Point mutations in a minibinder against a cytokinin riboside 5'-monophosphate phosphoribohydrolase

The target is cytokinin riboside 5'-monophosphate phosphoribohydrolase from Limosilactobacillus ingluviei.

Target sequence: MTKTLTVFCGARPGVEPHYQQVARQLGQALAKQQIHLVYGGGGFGLMGALANGALDAGGQVTGVITEELLARGAQLDRLTNLEVTSDMAQRKQRMIDLADGFIALPGGLGTLEEIAQVSSWVTLGNNAKPIVIYNVDHYYDQLAALLQQMNQTGFLEDAFLQAIAFCDDLDQALAFMATYHAPAHRTYH

Starting binder sequence: QFGLTPGEREVAEEAVAMADEPREPEDAIAQLREAGEHLASPNIREFLRYVADQKQRELEASR

Predicted starting complex, target first:
Amino acid sequence: MTKTLTVFCGARPGVEPHYQQVARQLGQALAKQQIHLVYGGGGFGLMGALANGALDAGGQVTGVITEELLARGAQLDRLTNLEVTSDMAQRKQRMIDLADGFIALPGGLGTLEEIAQVSSWVTLGNNAKPIVIYNVDHYYDQLAALLQQMNQTGFLEDAFLQAIAFCDDLDQALAFMATYHAPAHRTYH
Amino acid sequence: QFGLTPGEREVAEEAVAMADEPREPEDAIAQLREAGEHLASPNIREFLRYVADQKQRELEASR
């Protein structure tokens, strides 16, 4: 049973209001299902919408920030938990360690890096946790196409391609995570 | 004027620039006001409230 999710998302709002609306609704839905939200701790853009949505609905929210970001005062003041790390690499690792699974909302290169890191760990076949990519308004169609190209050209096996889910609904995301089994790593001599 | 440290000023200026990304001025004002209620730095909060109020006045003046 999924208890804690880390959500990766952009610090920017995007040009369309629907991105922020979906982020806020996801936060609200997580809180209503009593799922602890972990995120990057920021108060702007999709990060702010997500966290405020969860907090407004009475949810548990942990932000993970660096000492540098803490010193700038950029985090939300109302977080139920705040974890502080020494650098960005430790921040990302802590966000990964705290969660049972991951959801990616729209974002920039930092979000793409987080998606790639968690997805790459699935291919290593160890304690990999599920990731669902929230394909809001087709934002991630080109990423899905790139993953299919990696598969079709021999750089990504079928089992690993199928381990990365695309949807736009929390119930679908949780259903995928509930039946998720990391692809087996087998070495044969 | 608002007592911003250099790091706080950078955050505040980025927030204002990000608030200009949405196409609708009402969305910019709402984002600045929400940040002005909930960010940890009181100096950043005061600055963002001021900017939101200025944007609101400009919007009303444009009728």

Every structure and effect reported here comes from computational prediction, and none is measured.

The first variant carries S41R, at a binder loop serine that rests against target G73 and shares a backbone hydrogen bond with it. Against the starting design, this variant loses on predicted affinity and is set aside. The arginine cannot be placed reliably, so the contacts offer no explanation.

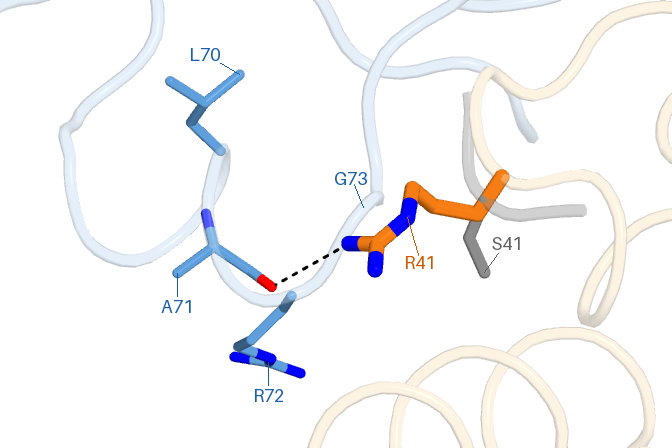
S41R is shown near target R72 and G73, with the old side chain gray, the new one orange and target residues blue. Here and below, any dashes link polar atoms that lie close in one sampled model; the discussion ignores those that don't recur across predictions.

E21Q alters a glutamate in binder helix 1 that contacts target R12 and P13 and forms a salt bridge with R12. The variant's predicted affinity is maintained, and the starting sequence remains the working design. Glutamine gives up R12 but lies along target P13, G14 and V15 and hydrogen bonds to the G14 backbone, which may offset the lost charge pair.

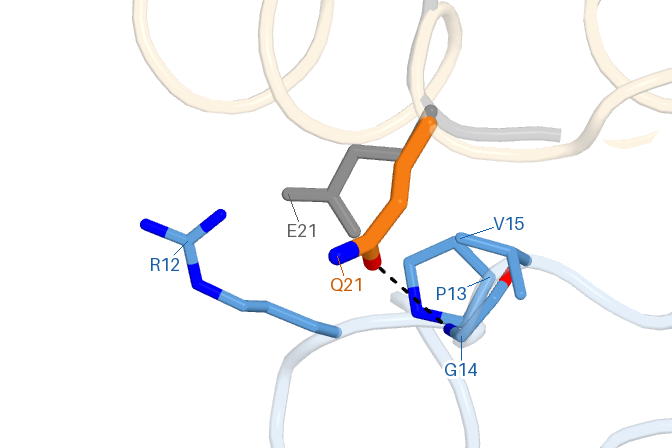
E21Q is shown with target R12, P13, G14 and V15.

A15I replaces a helix 1 alanine that touches target F44. With this mutation in the binder, predicted affinity rises sharply, and the variant becomes the working design. Isoleucine also meets F44, and its larger hydrophobic surface probably covers the aromatic ring more fully. The surroundings rearrange: binder A35, L39 and L48 leave F44, binder Q31 gains target Q20 and F44, and L39 reaches target A74.

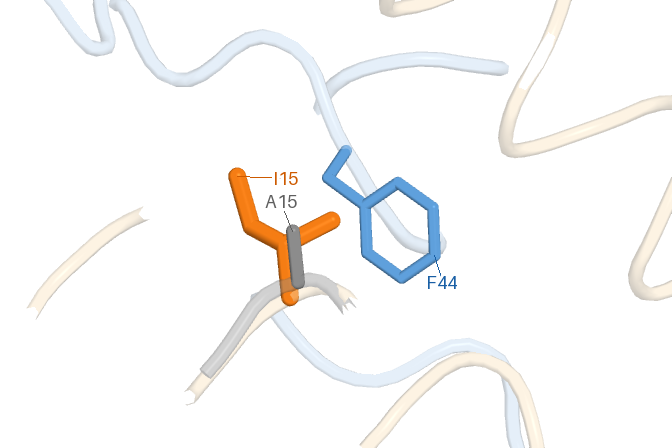
A15I is shown beside target F44.

H38Y changes a helix 2 histidine that contacts target R78 and makes a backbone hydrogen bond with target D77. Where this mutation is made, computed affinity is preserved, and histidine stays. Tyrosine keeps both interactions and adds target L76, while binder A40 gains D77 and binder L39 loses target A74. The main-chain bond, available to either residue, may matter more than the type of ring.

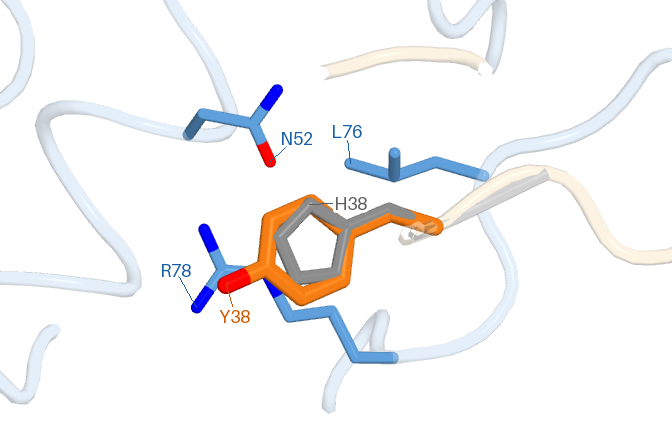
H38Y is shown with target N52, L76 and R78.

Q31S shortens a helix 2 glutamine that hydrogen bonds to target Q20 and lies against both Q20 and target F44. Against the working design, the variant ties on predicted affinity and is not adopted. Serine retains the hydrogen bond and the F44 contact, suggesting that glutamine's additional packing against Q20 contributes little.

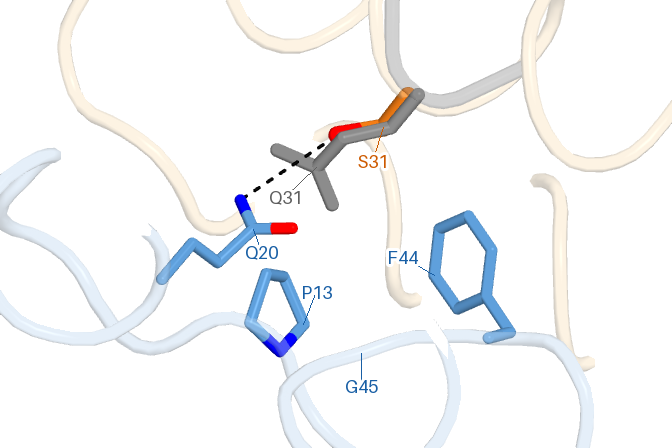
Q31S is shown among target P13, Q20, F44 and G45.

P22M replaces a binder loop proline that sits against target P13. The variant's modelled affinity increases, and the mutation joins A15I in the working design. Methionine still contacts P13, and binder R23, D27 and H38 now meet target E16, P17 and N52, respectively. Binder E34 loses its packing with N52 and its proximity to the like-charged target D56. A flexible hydrophobic residue may let the binder loop settle better while keeping P13 covered.

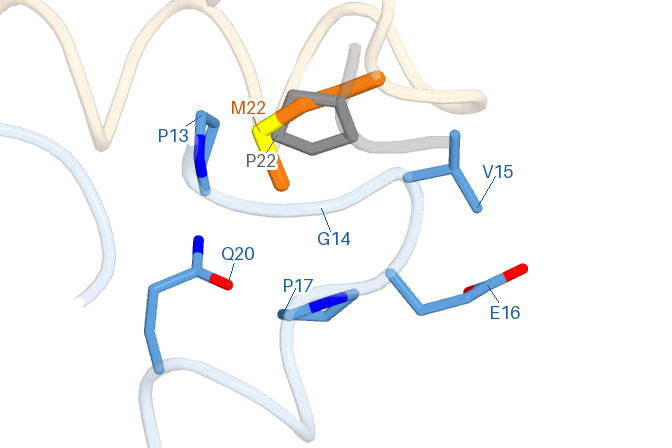
P22M is shown with target P13 through P17 and Q20.

M22F puts an aromatic ring in place of that loop methionine, whose partner is target P13. With phenylalanine here, predicted affinity falls, so methionine is retained. The ring touches target P13, V15, E16 and P17, and binder M18 gains P13. However, binder R23 loses its packing with E16, and binder Q31 with target P13 and Q20. The rigid ring may make its contacts at its neighbors' expense.

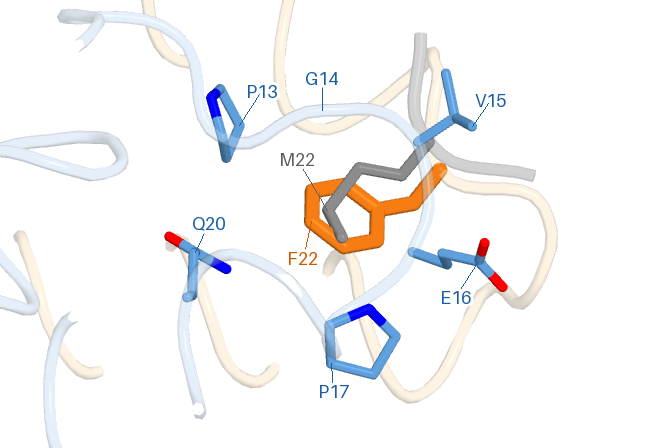
M22F is shown with target P13, V15, E16 and P17.

E34W replaces a helix 2 glutamate that forms a salt bridge with target R24 and a hydrogen bond with target N52. Where this mutation is made, expected affinity drops, and glutamate stays. Tryptophan lies against target G43, G48 and N52 but makes neither polar interaction. Binder M22 gains target V15 and P17, while binder R23, Q31 and H38 lose some packing. The added nonpolar contact apparently cannot make up for these losses.

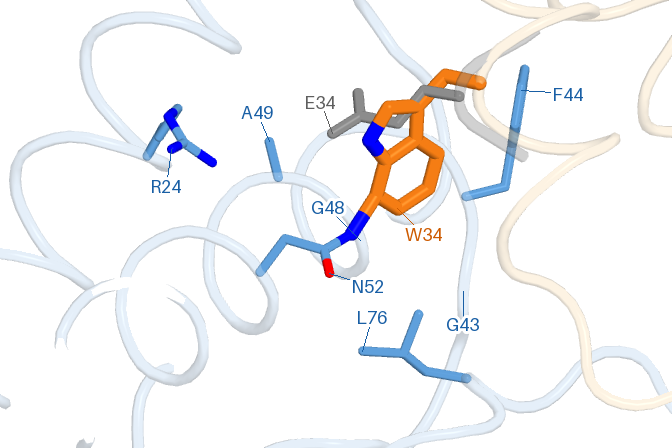
E34W is shown with target R24, G43, G48 and N52.

L39N changes a binder loop leucine that contacts target G43 and A74. Against the working design, the variant loses on computed affinity and is discarded. Asparagine trades those contacts for a hydrogen bond to the target G73 backbone, and binder S41 loses both its backbone bond and its packing with G73. The amide thus seems to displace an existing interaction while giving up hydrophobic contact.

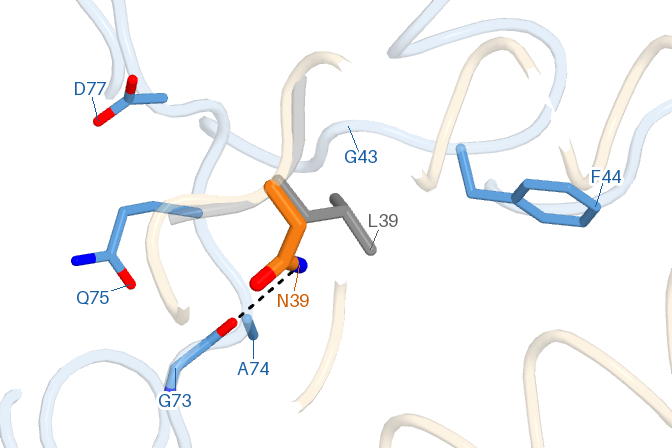
L39N is shown near target G43, G73 and A74.

A40L enlarges the next loop residue, an alanine that touches target Q75 and pairs with it through a backbone hydrogen bond. The variant's predicted affinity decreases, leaving the working design unchanged. Leucine keeps both interactions and also reaches target D77. No lost contact explains the result, though a bulky nonpolar group beside a carboxylate may be unfavorable.

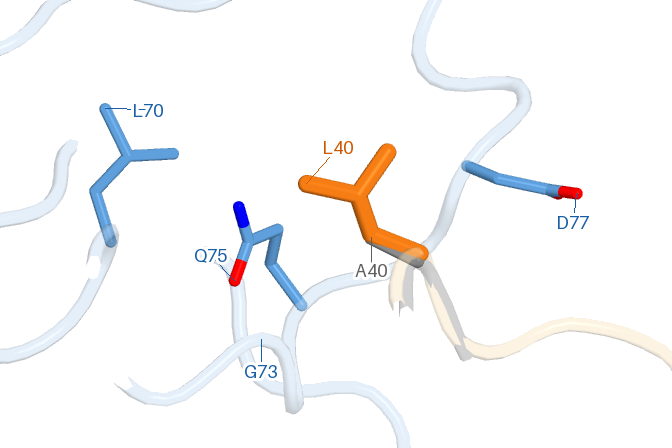
A40L is shown with target L70, G73, Q75 and D77.

A40N places a polar side chain at the same alanine, beside target Q75. With asparagine in the binder, modelled affinity falls, and alanine is again retained. The backbone bond and Q75 contact persist, so the cause is not evident. Taken with leucine, the result suggests that this position prefers a small residue.

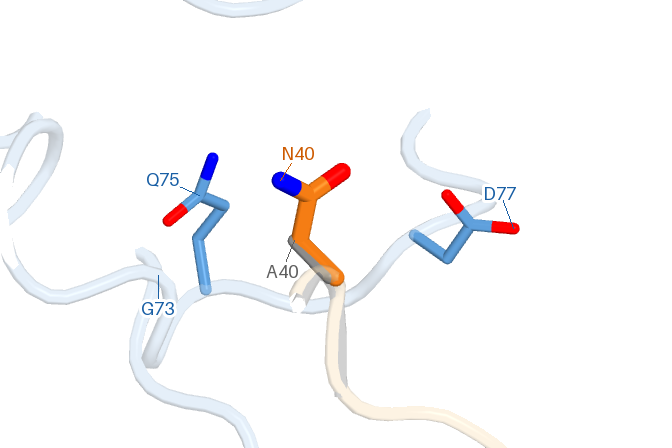
A40N is shown with target G73, Q75 and D77.

M22G removes the binder loop side chain that covers target P13. Where this mutation is made, predicted affinity declines, and methionine stays. Glycine only grazes target V15. Binder R23 shifts toward target P13 and G14, losing its backbone bond with V15 and its packing with E16. Farther away, binder V11 loses target A74 and binder A40 gains a backbone bond with target G73. Without a side chain to anchor it, the loop probably sits less favorably.

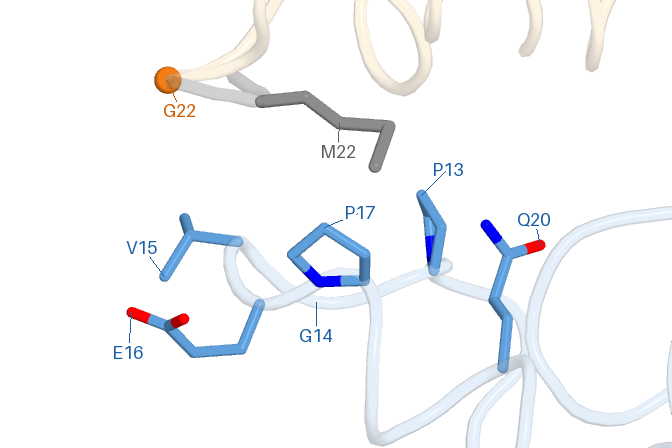
M22G is shown alongside target P13 through P17.

R23N replaces a binder loop arginine that contacts target V15 and E16, with a backbone hydrogen bond to the former and a salt bridge to the latter. Against the working design, the variant ties on predicted affinity and is not carried forward. Asparagine keeps the V15 interactions but loses E16, implying that this salt bridge adds little.

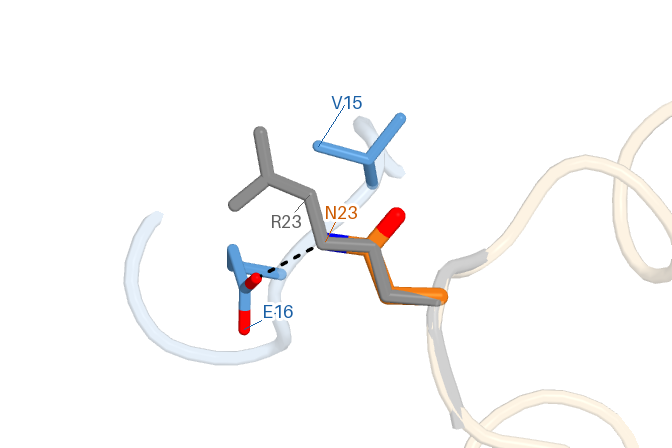
R23N is shown with target V15 and E16.

H38Y is tested again in the design containing M22, where the helix 2 histidine touches target N52 and L76 and bonds to the D77 backbone. The variant's computed affinity is maintained, and histidine remains. Tyrosine preserves these interactions and adds target R78, again suggesting that either ring serves.

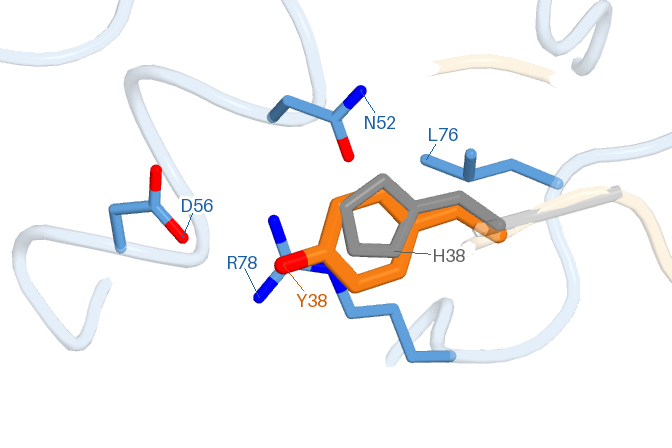
H38Y is shown with target N52, D56, L76 and R78.

Q31M replaces the helix 2 glutamine, which now lies against target P13, Q20 and F44. With methionine here, predicted affinity rises, and the mutation enters the working design. Methionine touches only P13, while binder M18 gains target A11, binder A40 gains a backbone bond with target G73, and binder H38 loses target N52. The direct contacts do not account for the gain, although a nonpolar side chain may suit the proline ring better than an amide does.

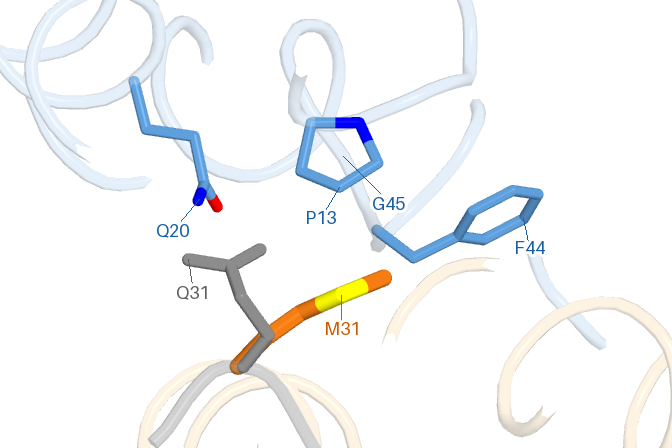
Q31M is shown among target P13, Q20, F44 and G45.

V11T introduces a hydroxyl at a helix 1 valine that contacts target R72 and A74. Where this mutation is made, expected affinity drops, and valine is kept. Threonine hydrogen bonds to R72 but loses the packing with both residues. Since the side chains are similar in shape, the site probably favors a nonpolar surface.

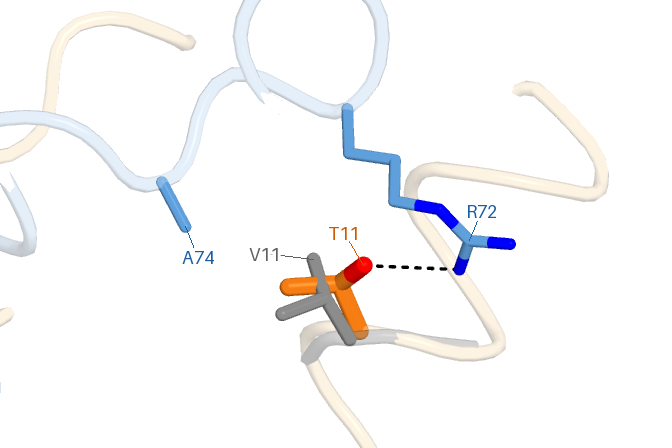
V11T is shown with target R72 and A74.

The best design overall combines A15I, P22M and Q31M. Its interface is modelled with confidence, and it is predicted to bind far better than the starting design.

Final binder sequence: QFGLTPGEREVAEEIVAMADEMREPEDAIAMLREAGEHLASPNIREFLRYVADQKQRELEASR

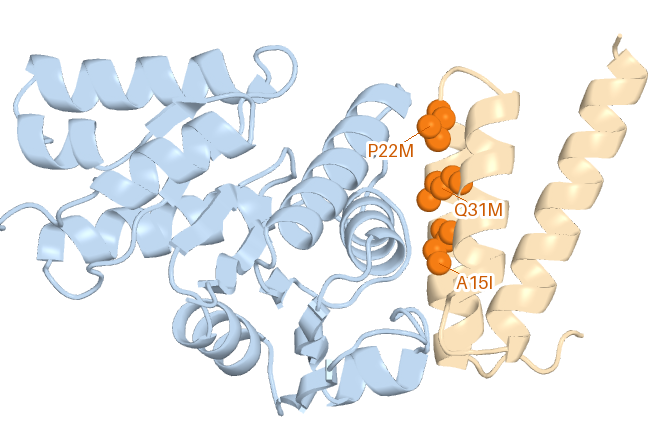
The final complex is shown with the target pale blue, the binder pale orange and the side chains from A15I, P22M and Q31M as orange spheres.

For this target, the predictions favor nonpolar cover of the loop residues F44 and P13. Isoleucine at binder position 15, against F44, gives the largest gain, and methionines at 22 and 31 suit P13. They also favor keeping binder V11 and L39 hydrophobic near target A74, and binder E34 acidic opposite target R24. Backbone hydrogen bonds join binder positions 23, 38, 40 and 41 to the target's loops, with small residues preferred at 40 and 41. Binder positions 21, 23 and 38 tolerate the substitutions tested. The changes to avoid are polar residues at 11 or 39, phenylalanine or glycine at 22, tryptophan at 34 and larger side chains at 40 or 41, even where they add contacts of their own.